Q: The target is a RelE/ParE family toxin of a type II toxin-antitoxin system from Parabacteroides, possibly just one domain. Its sequence is: MNLIWHPLALDDLAQIIGYCRHNFGMQTAKRVRTKYRSDINLLKTQPYLGFVEPLLKDVGSLEYHSLIIDCTKVIYTIHPEYVYIHILWNCRRQPERLCSEIENRTFVSL

The starting binder is a nanobody: QVQLQESGGGLVQAGGSLRLSCAASGSTDDDEQRGWYRQAPGKQREFVAISHEKFNPYAGSVKGRFTISRDNAKNTVYLQMNSLEPEDTAVYYCNVFTNFTEYWGQGTQVTVSA

In silico complex, binder last:
């Protein structure tokens, strides 16, 4: 099963890696990228590895799942032939803002 | 390392067509995602189209007018833009996401005159 990334989710990942590179150096950034790649790629064969995200229970008609990596929630949905990655959410942000951020992203057509 | 070369931008009258090309060089993985983005003067960069295998989502404002396609032999992604409107005027950027890394082209200007 392939992974499809929302364009803003690509930006989220770049910000996480960029933060690591800036504050901890290139070697740490490469290690963090490798960890994210390894953990997120598990969703290609184990899409139910994450839990159903309770904060998004009532958002639209989709069932949002959450995979936790360090202090990041990878918010995704499962479709017949692909997994769609919506957002990489920092767990330290106000949880009530997650709903509005997902809603702002869902009008990008798939 | 991936390097991107966009081409095909220019000036066109409203209702006209252009085809943008983005040639990539370097290594990609099997699960790469490519896309086109655009930035109009004074506006934020916005998503236009994505290509990932058979899945080609489009921004609502361009759906039905723009078509993304790929030539794997040339390692090139195309954006066919039909029925162009002055509101499509922007710098168009190619993007490649591979091995959890984003790569960007330098952009190509598209200008649509009334």
């Amino acid at each position: 099963m392939n992974l499809i990334w929302h364009p803003l989710a690509l930006d989220d990942l770049a910000q996480i890696i960029g933060y690591c590179r800036h504050n901890f150096g290139m070697q740490t950034a490469k290690r963090v990228r490798t960890k994210y790649r390894s953990d997120i790629n598990l969703l290609k064969t184990q899409p139910y590895l994450g839990f159903v995200e309770p904060l998004l229970k009532d958002v639209g008609s989709l069932e949002y799942h959450s995979l936790i990596i360090d202090c990041t929630k990878v918010i995704y949905t499962i479709h017949p032939e692909y997994v769609y990655i919506h957002i990489l959410w920092n767990c330290r942000r106000q949880p009530e803002r997650l709903c509005s951020e997902i809603e702002n992203r869902t009008f990008v057509s798939l | 390392q991936v390097q991107l070369q966009e081409s095909g931008g220019g000036l066109v009258q409203a209702g006209g067509s252009l085809r943008l090309s983005c040639a990539a060089s370097g290594s990609t993985d099997d699960d790469e995602q490519r896309g086109w983005y655009r930035q109009a003067p004074g506006k934020q960069r916005e998503f236009v189209a994505i290509s990932h295998e058979k899945f080609n989502p489009y921004a609502g404002s361009v759906k039905g007018r723009f078509t993304i396609s790929r030539d794997n032999a040339k390692n090139t992604v195309y954006l066919q833009m039909n029925s162009l409107e002055p509101e499509d005027t922007a710098v168009y950027y190619c993007n490649v996401f591979t091995n959890f890394t984003e790569y960007w082209g330098q952009g190509t200007q598209v200008t649509v005159s009334a």

Where do they meet?

A: The target offers helical residues, including Pro7, Leu10, Asp11, Leu13 and the stretch from Arg33 to Asn41, beside strand residues Leu3 to Trp5 and Tyr82. Loops add Asn2, Glu81 and Phe107 to Leu110. All structures and binding outcomes here are computed predictions, not measurements.

Numbering is sequential along each chain, without an antibody scheme. Every swap is in the nanobody, and each round is compared with the parent sequence, the best design so far.

Q: Phe100 in CDR3 nestles among target Trp5, Leu13, Arg33, Tyr36, Arg37, Ile40 and Asn41. Would p.Phe100Asn be expected to raise or lower binding?

A: Lower it sharply, by prediction. No reliable bound arrangement emerges. A small polar amide probably cannot replace a ring in this largely hydrophobic pocket.

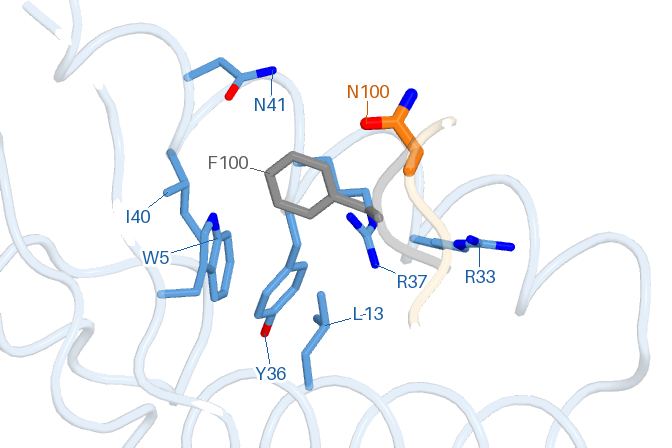
The p.Phe100Asn swap near target Trp5, Leu13, Tyr36 and Ile40, with the old side chain gray, the new one orange and target residues blue. In every panel, a dashed line is a polar contact in that particular model; only those that persist from model to model count as bonds in the text.

Q: Glu102 in CDR3 rests on target Leu10, near the like-charged Asp11. What does p.Glu102Gly do?

A: It greatly impairs predicted binding. Glycine makes no lasting contact, and binder Asp31 loses its salt bridge to target Lys44. Any relief from repulsion seems outweighed by lost packing and a looser backbone.

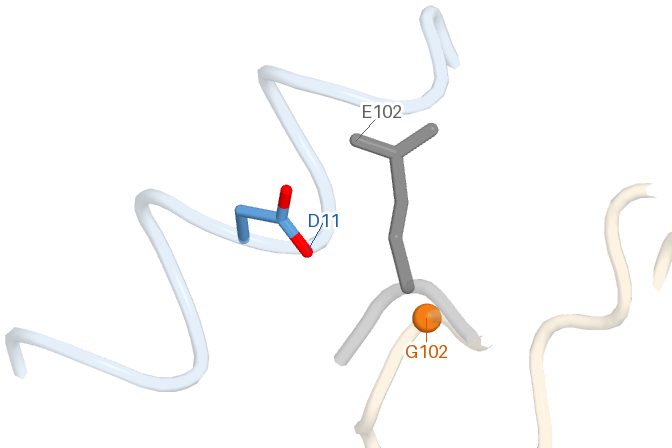
The p.Glu102Gly swap near target Asp11, with the old binder laid onto the new pose.

Q: Arg34 in CDR1 and Lys54 in CDR2 have no steady partners, while Thr101 in CDR3 grazes target Arg33. Is p.Arg34Val + p.Lys54Pro + p.Thr101Val better, worse or equivalent?

A: Equivalent, by prediction, so the parent sequence stays. Val34 makes no lasting contact, Pro54 brushes target Glu81 and Val101 leans on target Arg33, while binder Glu53 loses its hydrogen bond to target Asn2. Small gains and losses may cancel.

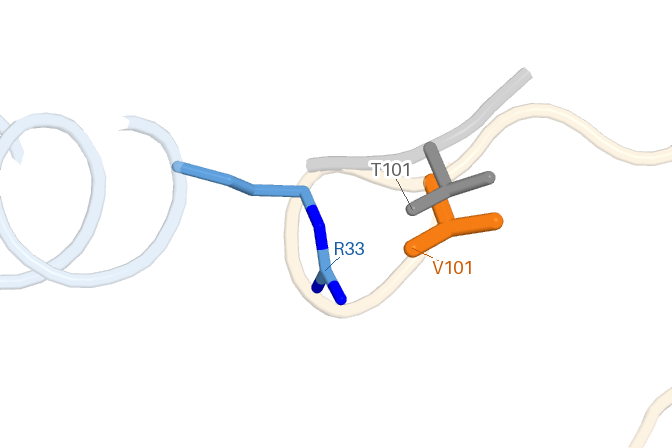
The p.Thr101Val swap beside target Arg33.

Q: Return to Glu102, beside target Leu10 and Asp11. How should p.Glu102Gln rank against the parent sequence?

A: Above it in predicted binding, and it becomes the new parent sequence. Gln102 keeps the Leu10 packing and hydrogen-bonds to Asp11 and the Leu10 backbone. Binder Asn99 also settles against target Arg37. The amide likely helps by preserving glutamate's reach while trading repulsion for a hydrogen-bond donor.

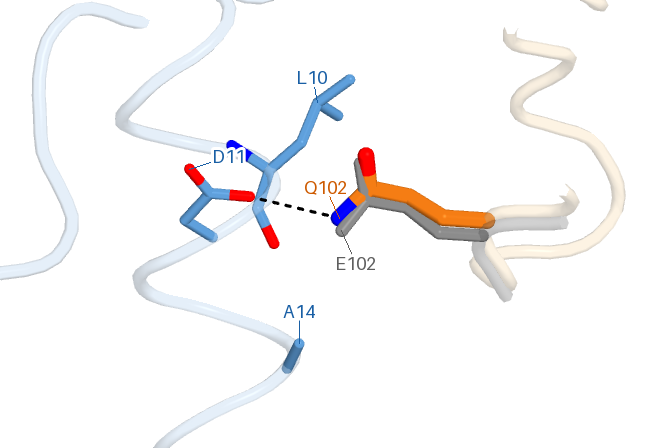
The p.Glu102Gln swap with target Leu10, Asp11 and Ala14.

Q: Phe97 in CDR3 covers target Trp5, Leu10 and Leu13. Is the nanobody expected to bind better with p.Phe97Lys?

A: No, it is predicted to bind far worse, with no dependable placement. Lysine removes the ring and would put a charge against a greasy patch, which is probably costly.

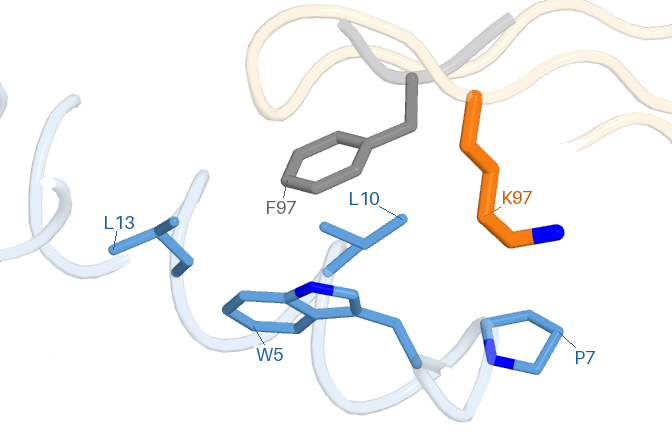
The p.Phe97Lys swap among target Trp5, Pro7, Leu10 and Leu13.

Q: Tyr58 in CDR2 hydrogen-bonds through its backbone to target Ser109, Phe97 covers that patch, and Asn99 in CDR3 touches and hydrogen-bonds to target Arg37. Would p.Tyr58Val + p.Phe97Leu + p.Asn99Gly be predicted to raise or lower binding?

A: Lower it greatly, as modelled. The complex becomes too uncertain to read. A smaller side chain at 97 and a more flexible CDR3 could both matter, but this round cannot separate the swaps.

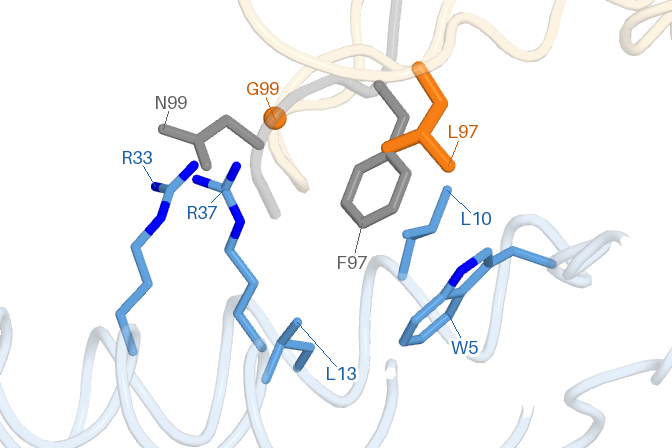
The p.Phe97Leu and p.Asn99Gly swaps near target Trp5, Leu10, Leu13, Arg33 and Arg37.

Q: His52 in CDR2 lies against target Asn2 and Ile4 and hydrogen-bonds to the target's Leu3 backbone. Explain the effect of p.His52Ala.

A: It impairs predicted binding. Ala52 retains only the Ile4 contact, although binder Phe55 gains one with target Leu110. A methyl group cannot hydrogen-bond to the strand, which plausibly explains the loss.

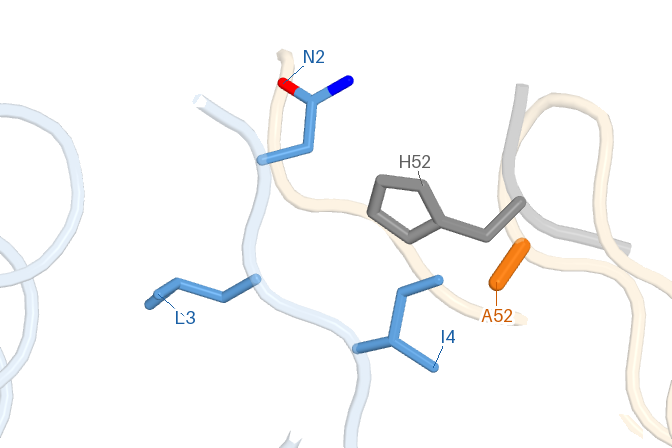
The p.His52Ala swap beside target Asn2, Leu3 and Ile4.

Q: Asp31 in CDR1 forms a salt bridge with target Lys44. Evaluate p.Asp31Phe.

A: A much worse binder, as modelled. Phe31 finds no stable partner. Elsewhere, binder Asn99 and Phe100 lose packing with target Arg37 and Asn41, and binder Gln102 loses its bond to the target's Leu10 backbone. The bulky ring may disturb neighbouring CDR3.

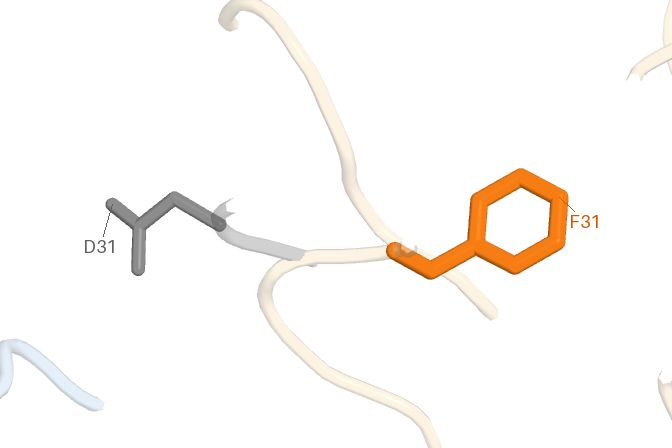
The p.Asp31Phe swap, with the old binder laid onto the new pose and no target residue near enough to draw.

Q: In CDR2, Ile50 contacts target Pro7 and Pro57 skims target Ser109. Phe97 covers target Trp5, Leu10 and Leu13. Where should p.Ile50Met + p.Pro57Tyr + p.Phe97Tyr rank?

A: Far below the parent sequence in predicted binding. Met50 keeps Pro7 and Tyr57 reaches target Ile4 and Leu110, but Tyr97 holds only Leu10. Binder Asp31, Asn99 and Phe100 also shed contacts. The hydroxyl at 97 may suit the nonpolar patch poorly, though no swap is isolated.

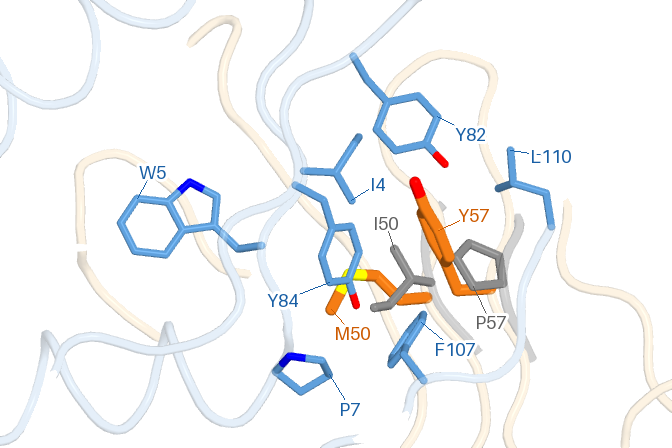
The p.Pro57Tyr and p.Ile50Met swaps near target Ile4, Pro7 and Leu110.

Q: Glu53 in CDR2 sits against target Asn2. Is predicted binding better with p.Glu53Val?

A: No, it is predicted to be about the same, and the swap is not kept. Val53 only grazes Asn2, and binder Asn99 loses its packing on target Arg37. The acidic side chain appears dispensable.

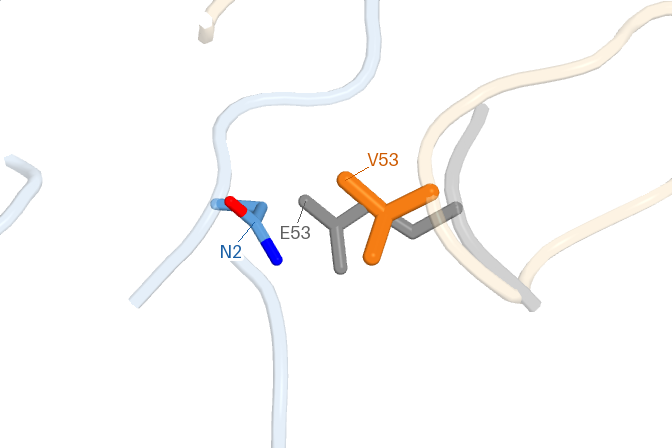
The p.Glu53Val swap beside target Asn2.

Q: Phe100 fills the pocket around target Trp5, Leu13, Tyr36 and Ile40. Would p.Phe100Val be expected to raise or lower binding?

A: Lower it substantially, by prediction, with no trustworthy docking. Valine is nonpolar but short, so together with asparagine it suggests that the pocket needs filling as well as hydrophobicity.

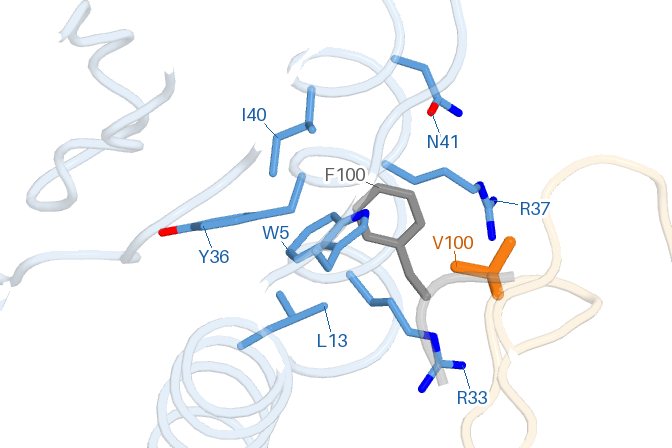
The p.Phe100Val variant laid onto the earlier design's pose, near target Trp5, Leu13, Tyr36 and Ile40.

Q: Thr101 makes only glancing contact with target Arg33. What does p.Thr101Gly do?

A: It severely impairs predicted binding and leaves the placement unresolved. So faint a contact hardly explains that. Since valine is tolerated here in combination, a branched side chain may brace the loop that presents Phe100.

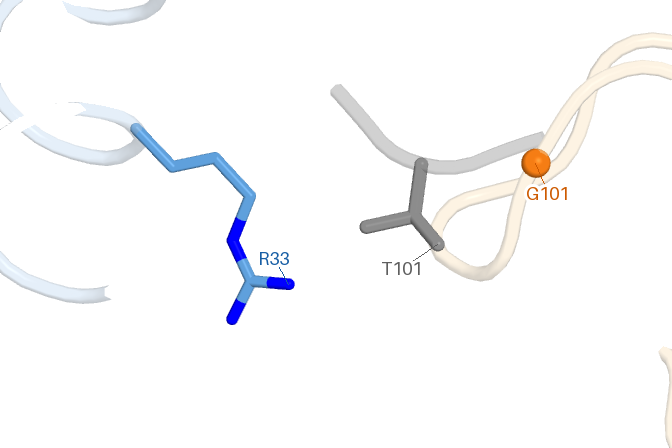
The p.Thr101Gly swap beside target Arg33.

Q: Asp31 pairs with target Lys44, Glu53 touches target Asn2, and Phe97 spans target Trp5, Leu10 and Leu13. How do you judge p.Asp31Tyr + p.Glu53Asn + p.Phe97Leu?

A: A far worse binder, by prediction. Tyr31 and Asn53 have no steady partners, and Leu97 misses Leu13. Binder Phe47 and Ile50 leave target Pro7 for Leu110 and Ile4 respectively, and binder Gln33 loses its packing on target Trp5. The nanobody seems to shift, though the cause cannot be pinned on one swap.

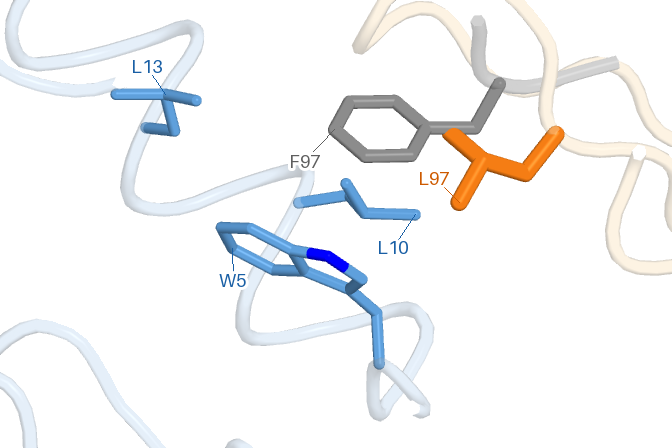
The p.Phe97Leu swap with target Trp5, Leu10 and Leu13.

Q: In CDR2, Glu53 touches target Asn2, Lys54 now forms a salt bridge with target Glu81, and Phe55 lies on target Ile4 and Tyr82. How should p.Glu53Val + p.Lys54Pro + p.Phe55Leu rank?

A: Above the parent sequence in predicted binding, so all three swaps are carried forward. The Val53 backbone hydrogen-bonds to Asn2, Pro54 fits against Glu81 and Tyr82, and Leu55 adds target Leu110 to the old ring's contacts. Binder Tyr58 gains a backbone-to-backbone bond with target Ser109.

A stiffer, snugger loop may be responsible, but the credit belongs to the set. The gain comes despite binder Asp31 losing target Lys44 and binder Asn99 losing its bond to target Arg37, so that salt bridge alone probably does not explain the earlier losses at 31.

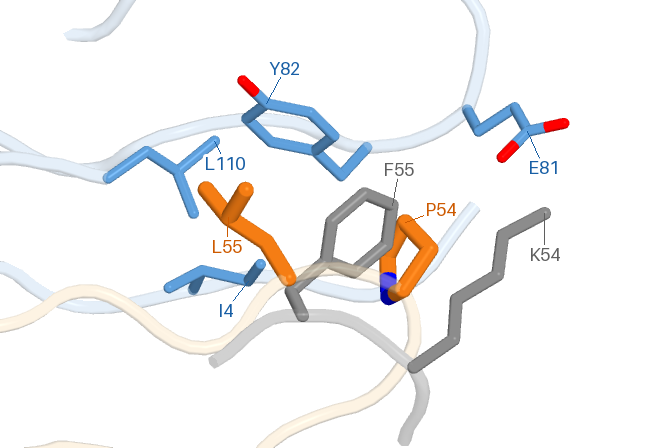
The p.Phe55Leu and p.Lys54Pro swaps with target Ile4, Glu81, Tyr82 and Leu110.

Q: Asn99 now just brushes target Arg33 and Arg37. Is the p.Asn99His variant expected to bind better?

A: No, about the same in the model, so Asn99 stays. His99 leans on Arg37 and hydrogen-bonds to it, but such a bond may gain little over bonding to water.

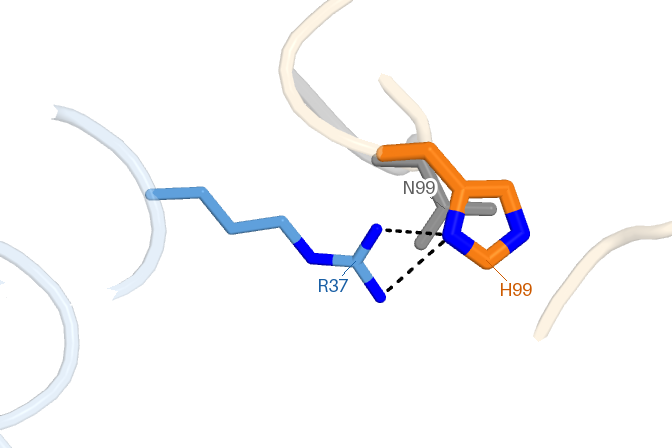
The p.Asn99His swap beside target Arg37.

Q: Asn56 in CDR2 has no regular partner, while Phe97 and Phe100 share target Trp5 and Leu13. Would p.Asn56Thr + p.Phe97Leu + p.Phe100Asn be predicted to raise or lower binding?

A: Lower it steeply, as computed. No convincing complex forms. Both rings are gone, and Asn100 alone is already damaging in the first round, so this says little about Thr56.

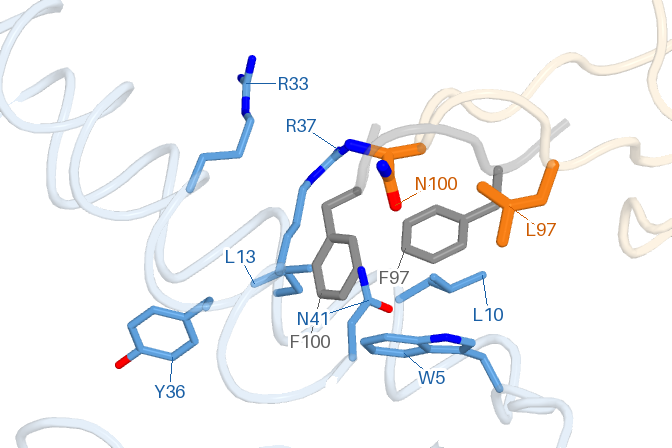
The p.Phe100Asn and p.Phe97Leu swaps near target Trp5, Leu10, Leu13 and Tyr36.

Q: Pro54 meets target Glu81 and Tyr82, Leu55 meets target Ile4, Tyr82 and Leu110, and Phe100 occupies its pocket. Explain what p.Pro54Arg + p.Leu55Glu + p.Phe100Trp does.

A: It strongly impairs predicted binding. Arg54 adds Ile4 and a salt bridge to Glu81, but Glu55 keeps only Leu110, and Trp100 loses target Arg33 and Asn41. The backbone bonds of binder Val53 and Tyr58 also disappear. Charge on a nonpolar surface, a relaxed loop or an oversized ring could each contribute.

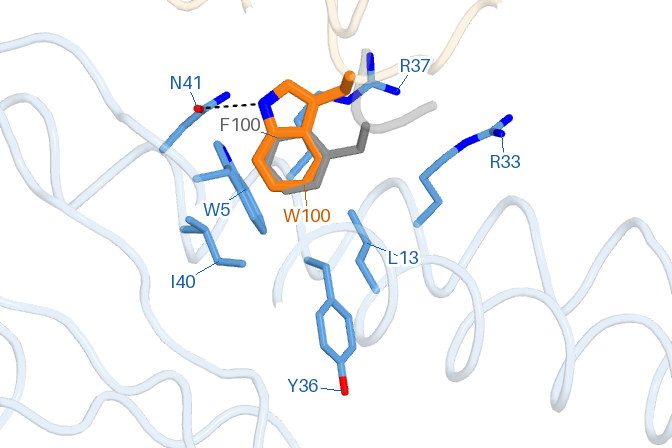
The p.Phe100Trp swap among target Trp5, Leu13, Tyr36, Arg37 and Ile40.

Q: Phe97 still lies across target Trp5, Leu10 and Leu13. Is p.Phe97Leu alone better, worse or equivalent?

A: A much worse predicted binder, with no settled position on the target. Leucine keeps the hydrophobic character, so the patch probably needs phenylalanine's broad, flat face. This swap may account for much of the loss in the combinations containing it.

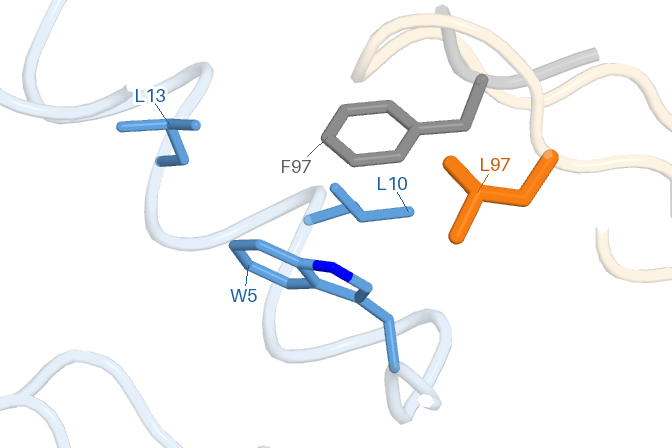
The single p.Phe97Leu swap beside target Trp5, Leu10 and Leu13.

Q: Which design comes out best overall?

A: The one carrying p.Glu53Val + p.Lys54Pro + p.Phe55Leu + p.Glu102Gln. It is predicted to bind far better than the start, with a confidently modelled interface. Its sequence is: QVQLQESGGGLVQAGGSLRLSCAASGSTDDDEQRGWYRQAPGKQREFVAISHVPLNPYAGSVKGRFTISRDNAKNTVYLQMNSLEPEDTAVYYCNVFTNFTQYWGQGTQVTVSA

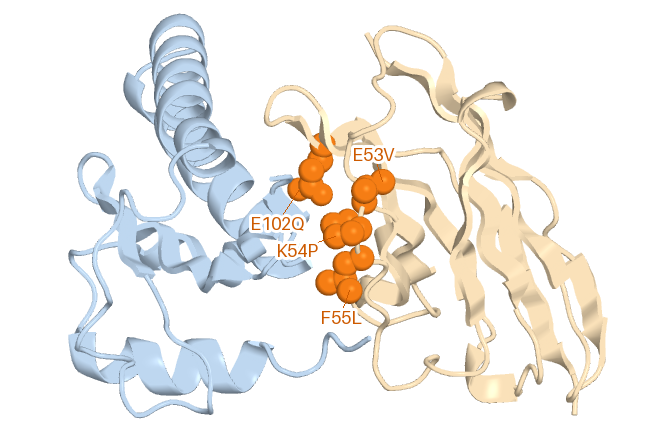
The whole final complex, with the target pale blue, the binder pale orange and side chains that differ from the start as orange spheres.

Q: What does this target want from a binder?

A: The predictions favor phenylalanine at binder positions 97 and 100, covering the hydrophobic surface around target Trp5 and Leu13. Beside them, they favor a branched residue at 101 and neutral glutamine at 102, against target Leu10 and near acidic Asp11.

In CDR2, they favor His52 bonding to the target's Leu3 backbone, followed by Val53, Pro54 and Leu55 as a set along target Asn2, Ile4, Tyr82 and Leu110. Binder Gln33 on target Trp5, and Tyr37, Phe47 and Ile50 around target Pro7, complete the interface, although their individual importance is untested.

The predictions argue against shrinking or charging the CDR3 phenylalanines, glycine at 101 or 102, and aromatic bulk at 31. An extra polar contact at the rim is not enough by itself to promise a gain.